A minibinder against a Pedobacter NTF2 fold protein

This site on an NTF2 fold domain-containing protein from Pedobacter posed a problem of mixed chemistry. Aliphatic side chains on a helix and aromatic rings on a neighbouring loop lay among charged and polar groups, so a binder had to cover the greasy surfaces without stranding those groups away from water.

The target sequence: MKKTALLSIMSITMLLLTSCQHSTEQKEWDVSQGYVPDSTTAVQIAQILFVRVYGEKVLEKKPFVATLKNGNVWVVEGTLKEQKGGVPHLEMQKSDGKIIYLIHGK

The starting binder, a helical design of 71 residues: QPVDFERLRRRSRSRFPVLGYIYRLAVRALANGDGDGDVLDDIRSLAARLESAARRDPELRRAIEEALAAQ

Predicted structure:
Amino acid sequence: MKKTALLSIMSITMLLLTSCQHSTEQKEWDVSQGYVPDSTTAVQIAQILFVRVYGEKVLEKKPFVATLKNGNVWVVEGTLKEQKGGVPHLEMQKSDGKIIYLIHGK
Amino acid sequence: QPVDFERLRRRSRSRFPVLGYIYRLAVRALANGDGDGDVLDDIRSLAARLESAARRDPELRRAIEEALAAQ
Repeated sequence: MKKTALLSIMSITMLLLTSCQHSTEQKEWDVSQGYVPDSTTAVQIAQILFVRVYGEKVLEKKPFVATLKNGNVWVVEGTLKEQKGGVPHLEMQKSDGKIIYLIHGK
Repeated sequence: QPVDFERLRRRSRSRFPVLGYIYRLAVRALANGDGDGDVLDDIRSLAARLESAARRDPELRRAIEEALAAQ
């Protein structure tokens, strides 16, 4: 009873804001561009695999940077913070996510 | 030891054994809270995008279902 008007206004506002926010510019996963469509996706996949293989310590090698080789292979590498220790390196097909190879550090 | 991606490919009945495997790793990491807030946000974003894509792509959905059923 005492929260009828306030609750109604807040509920309607929250629903409208959620709907508007969903129409963002963030591109949905468009598989027509390949099943690893962009560098953000490539980095996110690589991060999961690097942690699986090296453990969480590999996160010390961030940022992980993706470059597209020949328009069809994502190359994702970590960043060297010191003169030694190597970095993780992944190569992955843009089309379907097939792993070409995942190389452990040097 | 590296993940045996050749074995993963040979045993899979889907076109996308790696993406299915990635989804399984993402779900497991989220359930365990593996990582800090930025890492978990990235994993959550990836899992959500794969789920959305799988709603429109039966072969990707099959790969995810295959990966989740694997022990």

All structures and effects on binding were computed from a structure prediction model's assessment of the interface, and none was measured. Each trial mutated the working design, meaning the best binder so far, and only predicted improvements were carried forward.

1. Leu60Phe changed a leucine in the binder's fourth helix that rested against target Tyr35. Per the model, the mutation probably made little difference to affinity, and leucine stayed. The phenylalanine met the same tyrosine while other contacts came and went, suggesting that a ring offered nothing beyond what the leucine supplied.

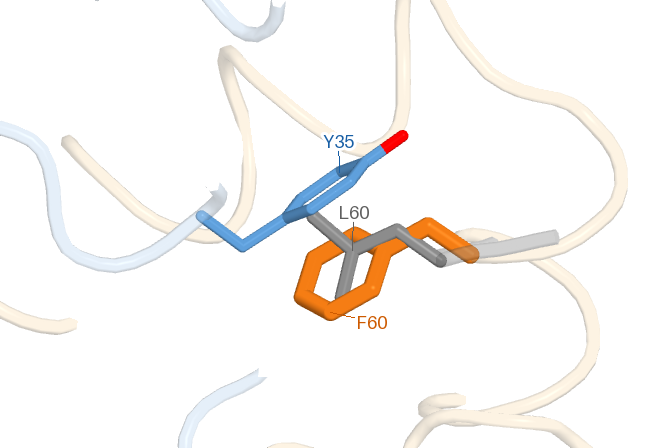
Leu60Phe beside target Tyr35, with the old binder laid onto the new pose, the old side chain gray, the new one orange and the target blue. In every panel, a dashed line is a polar contact in that particular model; the description keeps to bonds found in a majority of the models.

2. Ala53Ile enlarged a third-helix alanine that only grazed target Trp29. With this mutation engineered in, the target was predicted to find the binder a tighter partner, and it became the working design. The isoleucine lay against target Trp29, Val31 and Tyr35. Its branched hydrocarbon probably covered a hydrophobic patch on the loop that a methyl group could hardly reach.

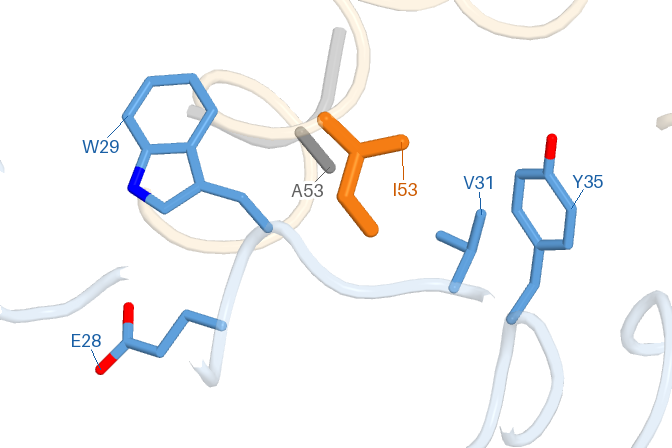
Ala53Ile among target Glu28, Trp29, Val31 and Tyr35.

3. Ile43Met replaced a third-helix residue that touched target Ile48. As a result, predicted affinity was lost, and isoleucine was retained. Methionine still reached target Ile48, although binder Val18 parted from target Gly97. The contacts did not clearly explain the loss; a more flexible side chain may have cost more to hold in place.

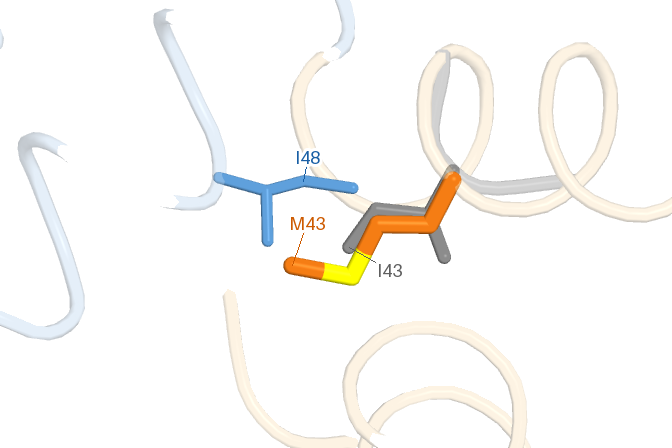
Ile43Met beside target Ile48, with the old binder laid onto the new pose.

4. Phe5Ser removed a first-helix ring that nestled against target Leu49, Ile99 and Leu102. In this mutant, computed binding was greatly diminished, and it was set aside. Serine merely brushed target Ile99, and the binder shifted. A small hydroxyl side chain presumably could not replace the broad nonpolar face that had covered this aliphatic cluster.

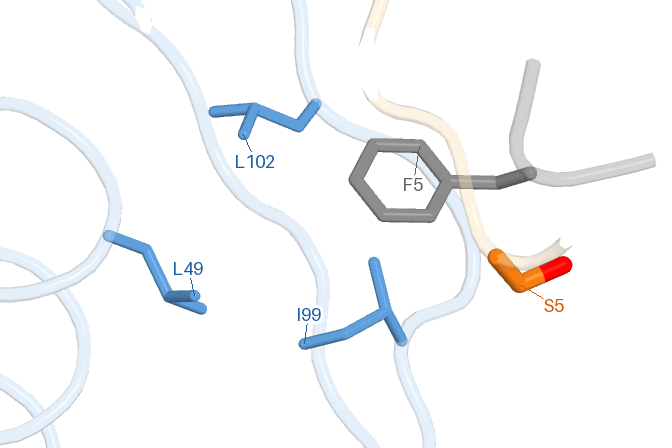
Phe5Ser with target Leu49, Ile99 and Leu102.

5. Pro2Val/Val39Asp/Ile53Ala altered an N-terminal proline with no steady partner, a third-helix valine against target Leu59, and the isoleucine on target Trp29, Val31 and Tyr35. Per the model, the combination probably lowered affinity sharply, and it was dropped. Asp39 formed a hydrogen bond to target Gln47 and a salt bridge to target Lys62, while Val2 and Ala53 only skimmed target Val53 and Trp29, respectively. Undoing trial 2 likely contributed, and the new polar bonds may not have repaid the cost of stripping water from a carboxylate.

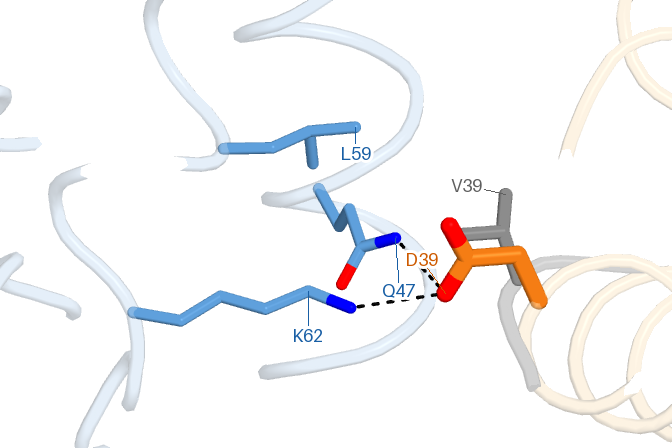
Val39Asp with target Gln47, Leu59 and Lys62.

6. Asp42Leu made a hydrophobic residue of a third-helix aspartate that leaned on target Gln44. With leucine built in, the target was expected to find the binder a far looser partner, so aspartate remained. Leucine reached target Gln44, Gln47 and Ile48, but the pose moved, separating binder Phe5 from target Leu49 and binder Val39 from target Leu59. The extra local packing apparently came at the expense of the fit elsewhere.

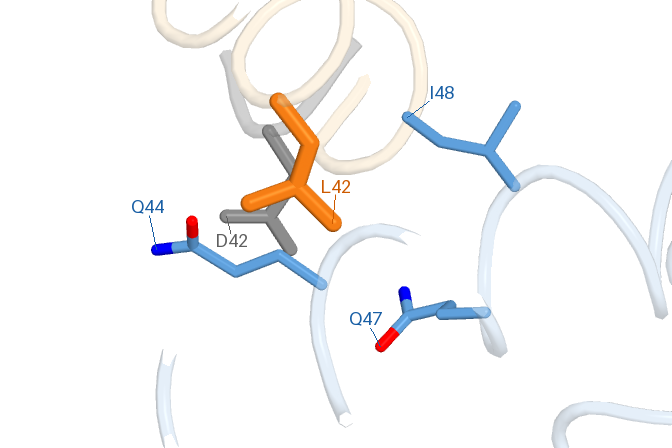
Asp42Leu with target Gln44, Gln47 and Ile48.

7. Val3Ile/Ile22Val/Arg49Phe changed three regions. Val3, near the N terminus, had no steady contact; Ile22, in the second helix, sat on target Ile45, Ile48 and Leu49; and Arg49, in the third, touched target Glu28 and hydrogen-bonded to target Thr41. As a result of these mutations, predicted affinity was gained, and all three entered the working design. In a shifted pose, Phe49 lay against target Lys27, Trp29, Pro37 and Thr41, and Val22 kept the isoleucine's partners. Ile3 met target Arg52 and Val53, and the backbone of binder Gln1 hydrogen-bonded to both. The ring plausibly suited the tryptophan and proline better than a charged group had, and the anchored terminus may have helped, but no mutation could be credited alone.

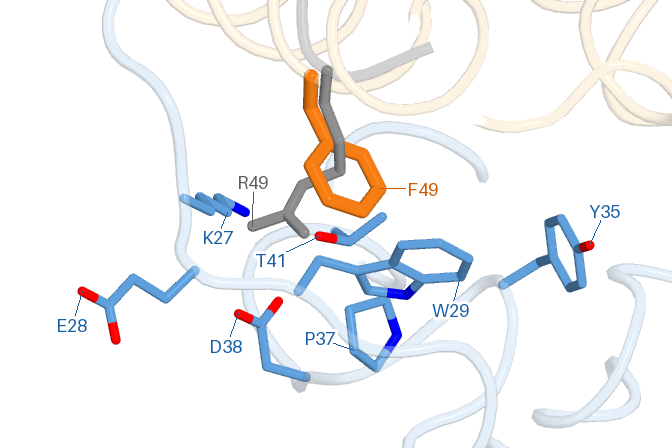
Arg49Phe amid target Lys27, Glu28, Trp29, Pro37 and Thr41.

8. Leu19Val/Tyr21Asn/Val39Met involved two second-helix residues and the valine on target Leu59. Leu19 had touched target Tyr35 and Gly97, while Tyr21 had covered target Leu49 and hydrogen-bonded to target Arg52. The mutant's modelled binding was severely diminished, and it was discarded. Val19 kept only target Gly97 and Asn21 had no steady partner, although Met39 spread over target Gln47, Ile48, Val51 and Leu59. The pose shifted, bringing binder Arg28 near target Arg52 and binder Asp34 near target Glu56. Lost second-helix packing and like-charge repulsion could both have contributed.

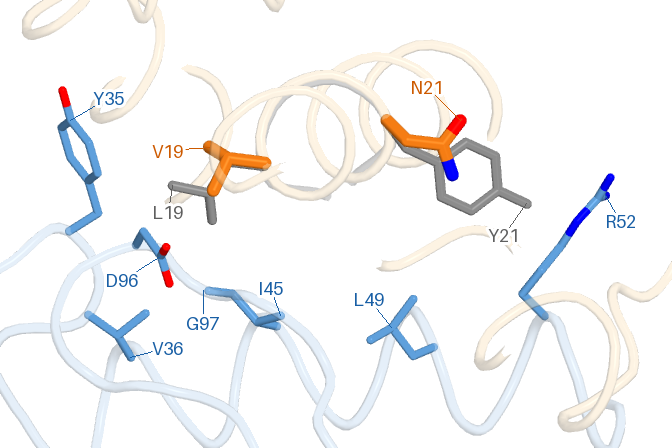
Leu19Val/Tyr21Asn with target Tyr35, Leu49, Arg52 and Gly97.

9. Arg13Gly/Val39Thr/Leu60Val changed a loop arginine without a steady contact, the valine on target Leu59 and the leucine on target Tyr35. Per the model, the set probably left affinity about where it was, and the working design stood. Gly13 stayed free of the target, Val60 still reached target Tyr35, and Thr39 lightly touched target Gln47, Leu59 and Lys62. Close packing at binder position 39 therefore seemed dispensable, at least in this combination.

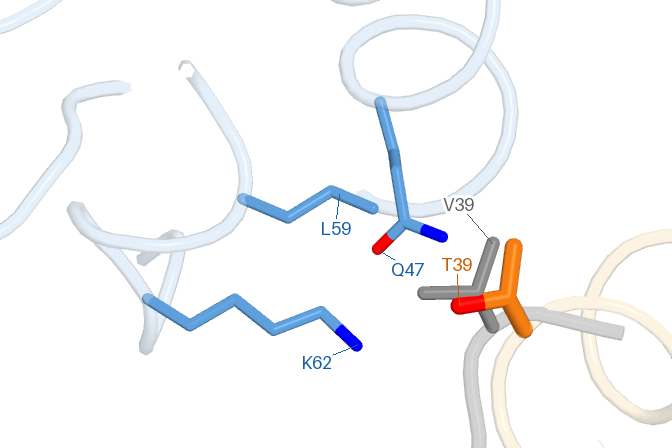
Val39Thr with target Gln47, Leu59 and Lys62.

10. Phe16Trp/Val18Tyr/Asp57His enlarged three interface residues. Loop residue Phe16 had rested on target Tyr35 and Asp96, second-helix Val18 on target Gly97 and Ile99, and loop residue Asp57 had hydrogen-bonded to target Tyr35. With these installed, the target was predicted to find the binder a much looser partner, and none was kept. Tyr18 added target Lys98, and His57 added target Trp29 and Asp30. Target Tyr35, however, lost that hydrogen bond and its packing from binder positions 16 and 60. The bulkier residues may have disrupted the arrangement around this tyrosine.

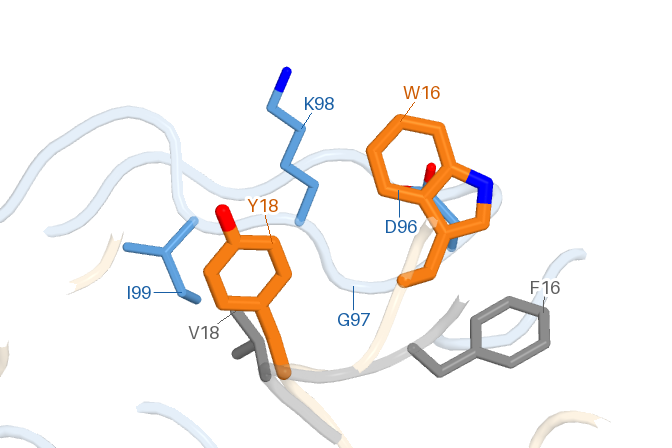
Phe16Trp/Val18Tyr with target Asp96, Gly97, Lys98 and Ile99, the old binder laid onto the new pose.

11. Asp42Tyr/Leu46Val/Arg56Phe ran along the third helix. Asp42 had been grazing target Gln44, Gln47 and Lys62, Leu46 sat on target Gln44 and Ile45, and Arg56 lay against target Trp29 and hydrogen-bonded to its backbone. As a result of the changes, a great deal of predicted affinity was lost, and the variant was dropped. None of the new residues held a steady contact, the pose shifted, and the hydrogen bonds from binder Gln1 disappeared. Phenylalanine could not donate the arginine's hydrogen bond, which was one possible cause among several.

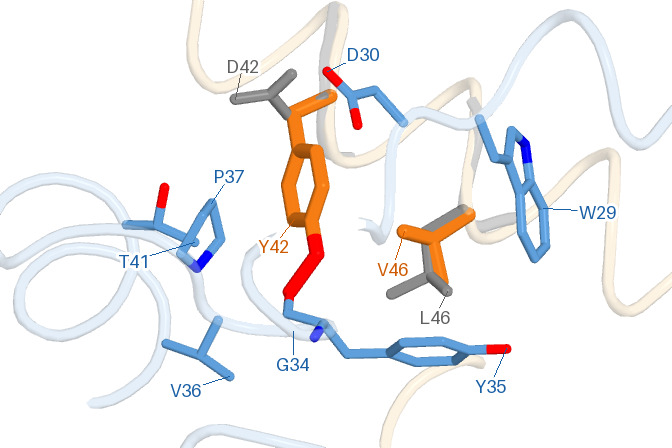
Asp42Tyr/Leu46Val with target Trp29, Tyr35, Pro37 and Thr41, the old binder laid onto the new pose.

12. Ile53Val trimmed the binder isoleucine that now lay on target Trp29 and Tyr35. In the mutant, computed binding was essentially preserved, and isoleucine stayed. The valine touched target Val31 and Tyr35, and binder Phe49 also reached target Val31, while binder Leu19 and Leu60 slipped off the tyrosine. Given alanine's poorer showing, a branched hydrophobic side chain seemed to matter more here than its exact length.

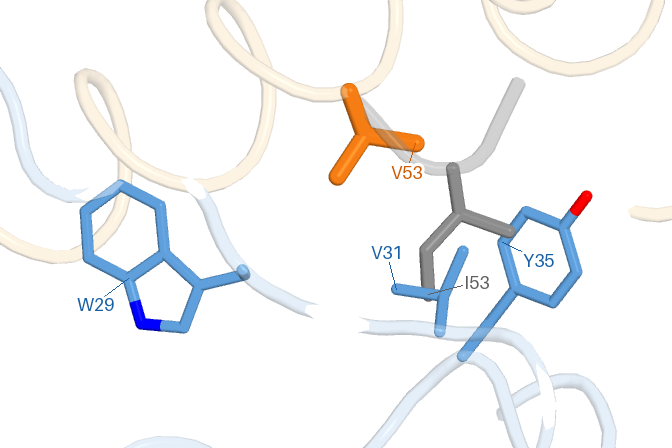
Ile53Val with target Trp29, Val31 and Tyr35.

13. Val22Ala shortened the second-helix residue facing target Ile45, Ile48 and Leu49. Per the model, this probably did not appreciably alter affinity, and valine was retained. Alanine scarcely reached target Ile48, but binder Ile43 came into contact with that residue, perhaps compensating. Despite its central location, position 22 appeared to tolerate a smaller side chain.

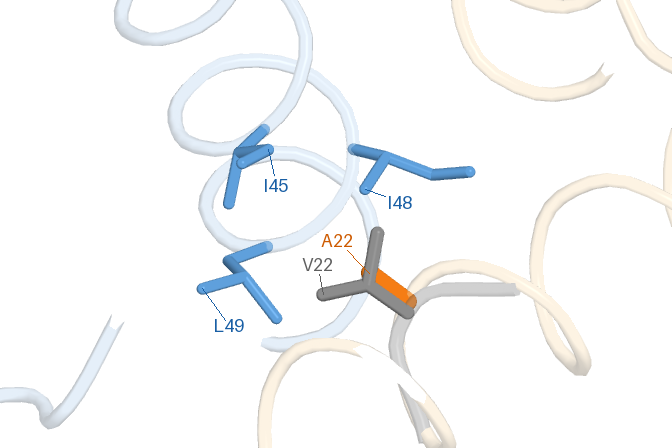
Val22Ala with target Ile45, Ile48 and Leu49.

14. Ile3Leu/Arg55Asp/Asp57Gln replaced the isoleucine on target Arg52 and Val53, a third-helix arginine with no steady partner, and the aspartate bonded to target Tyr35. So engineered, the binder was expected to be a far looser partner for the target, and it was not adopted. Leu3 kept only target Val53, whose backbone hydrogen bond to binder Gln1 was lost. Gln57 preserved the bond to target Tyr35 and added target Trp29, while Asp55 stayed unengaged. These modest changes did not readily explain so large a loss, though the loosened terminus or the charge reversal may have played a part.

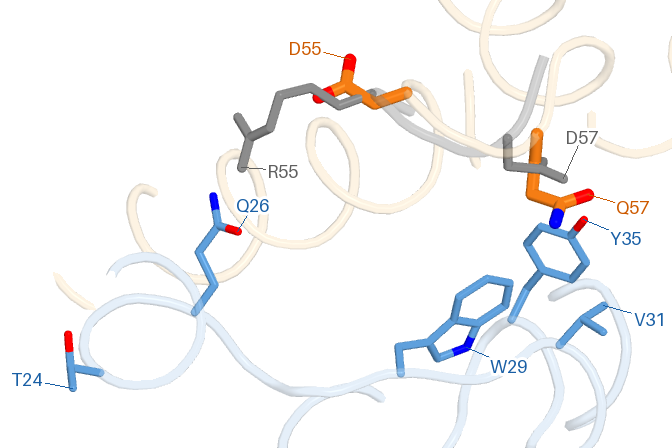
Arg55Asp/Asp57Gln with target Thr24, Gln26, Trp29, Val31 and Tyr35.

15. Leu19Gln put an amide in place of the second-helix leucine lying against target Tyr35 and Gly97. As a result, predicted affinity fell steeply, and leucine remained. The model could not place this binder with confidence, so no new contacts could be read. An amide buried without hydrogen-bond partners would be costly, which suggested that this position needed a nonpolar side chain.

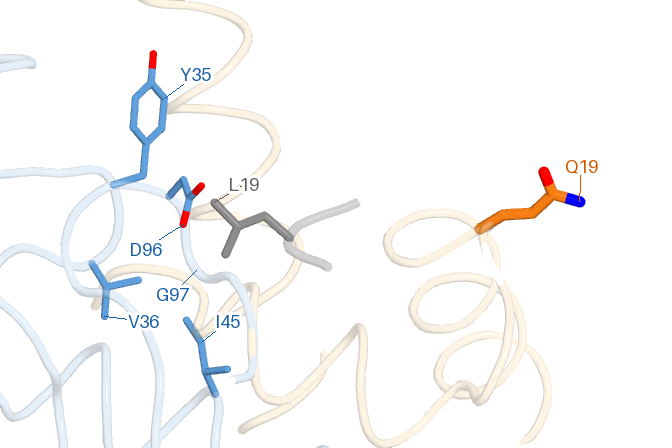
Leu19Gln laid onto the earlier design's pose, with target Tyr35, Val36, Ile45, Asp96 and Gly97.

16. Leu25Pro/Phe49Gln/Arg56Ser replaced a second-helix leucine on target Ile48 and Arg52, the ring against target Lys27, Trp29, Pro37 and Thr41, and the arginine holding target Trp29. This mutant's modelled binding was drastically diminished, and it was set aside. No reliable pose emerged. Proline may have distorted the helix, and the other mutations removed side chains that had packed against the tryptophan, but their shares could not be separated.

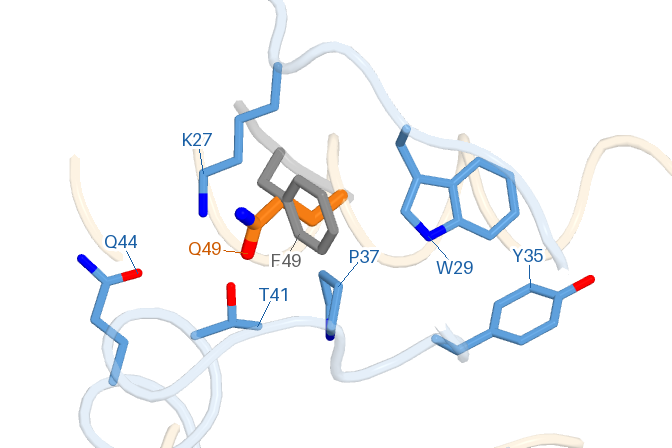
Phe49Gln laid onto the earlier design's pose, with target Lys27, Trp29, Pro37 and Thr41.

17. Phe16Leu/Leu46Val/Ala48Glu changed the ring on target Tyr35 and Asp96, the leucine on target Gln44 and Ile45, and a third-helix alanine that brushed target Thr24. Per the model, the mutations probably left affinity much the same, and they were not carried forward. Leu16 kept both partners, Val46 touched target Gln44 and Ile48, and Glu48 had no steady contact. Binder Arg56 gained a salt bridge to target Glu28, possibly offsetting packing lost elsewhere. Position 16 apparently did not require a ring, and Leu46Val alone seemed unlikely to explain trial 11.

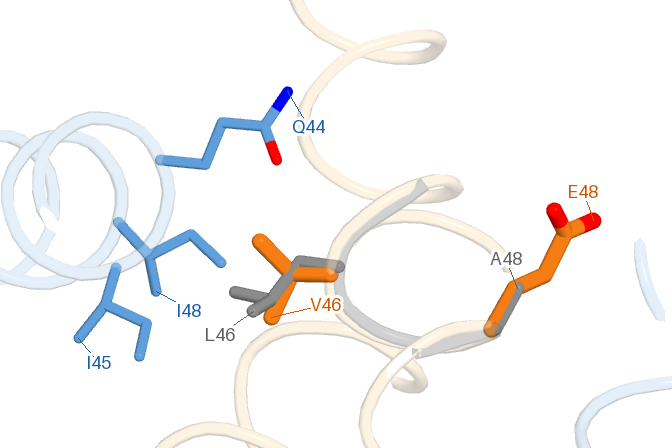
Leu46Val/Ala48Glu with target Gln44, Ile45 and Ile48, the old binder laid onto the new pose.

The best design was the one from trial 7, carrying Val3Ile/Ile22Val/Arg49Phe/Ala53Ile. It was predicted to bind far better than the starting binder, and its interface was modelled with confidence.

The final sequence: QPIDFERLRRRSRSRFPVLGYVYRLAVRALANGDGDGDVLDDIRSLAAFLESIARRDPELRRAIEEALAAQ

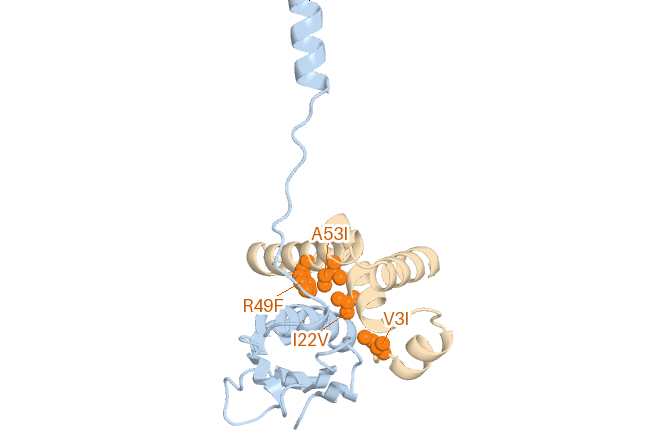
The whole final complex, with the target pale blue, the binder pale orange and the side chains that differ from the start as orange spheres.

The predictions favored a binder that covered two hydrophobic regions of the target. At the loop bearing target Trp29 and Tyr35, they preferred isoleucine or valine at binder position 53 and leucine at 19. Phenylalanine at 49 belonged to an improving combination, and binder Arg56 and Asp57 supplied hydrogen bonds alongside it. At the cluster of target Leu49, Ile99 and Leu102, they strongly preferred binder Phe5 to serine. Binder Ile3, Val18, Tyr21 and Leu25 extended that nonpolar cover, though each was changed only in combination.

There was latitude for alanine at binder position 22, phenylalanine at 60 and, within combinations, leucine at 16, threonine at 39 and valine at 46 or 60. The changes to avoid, as modelled, were polar residues at 5 or 19, leucine at 42, methionine at 43, and sets of mutations that gained local contacts while loosening the packing around target Tyr35 or the binder's N terminus.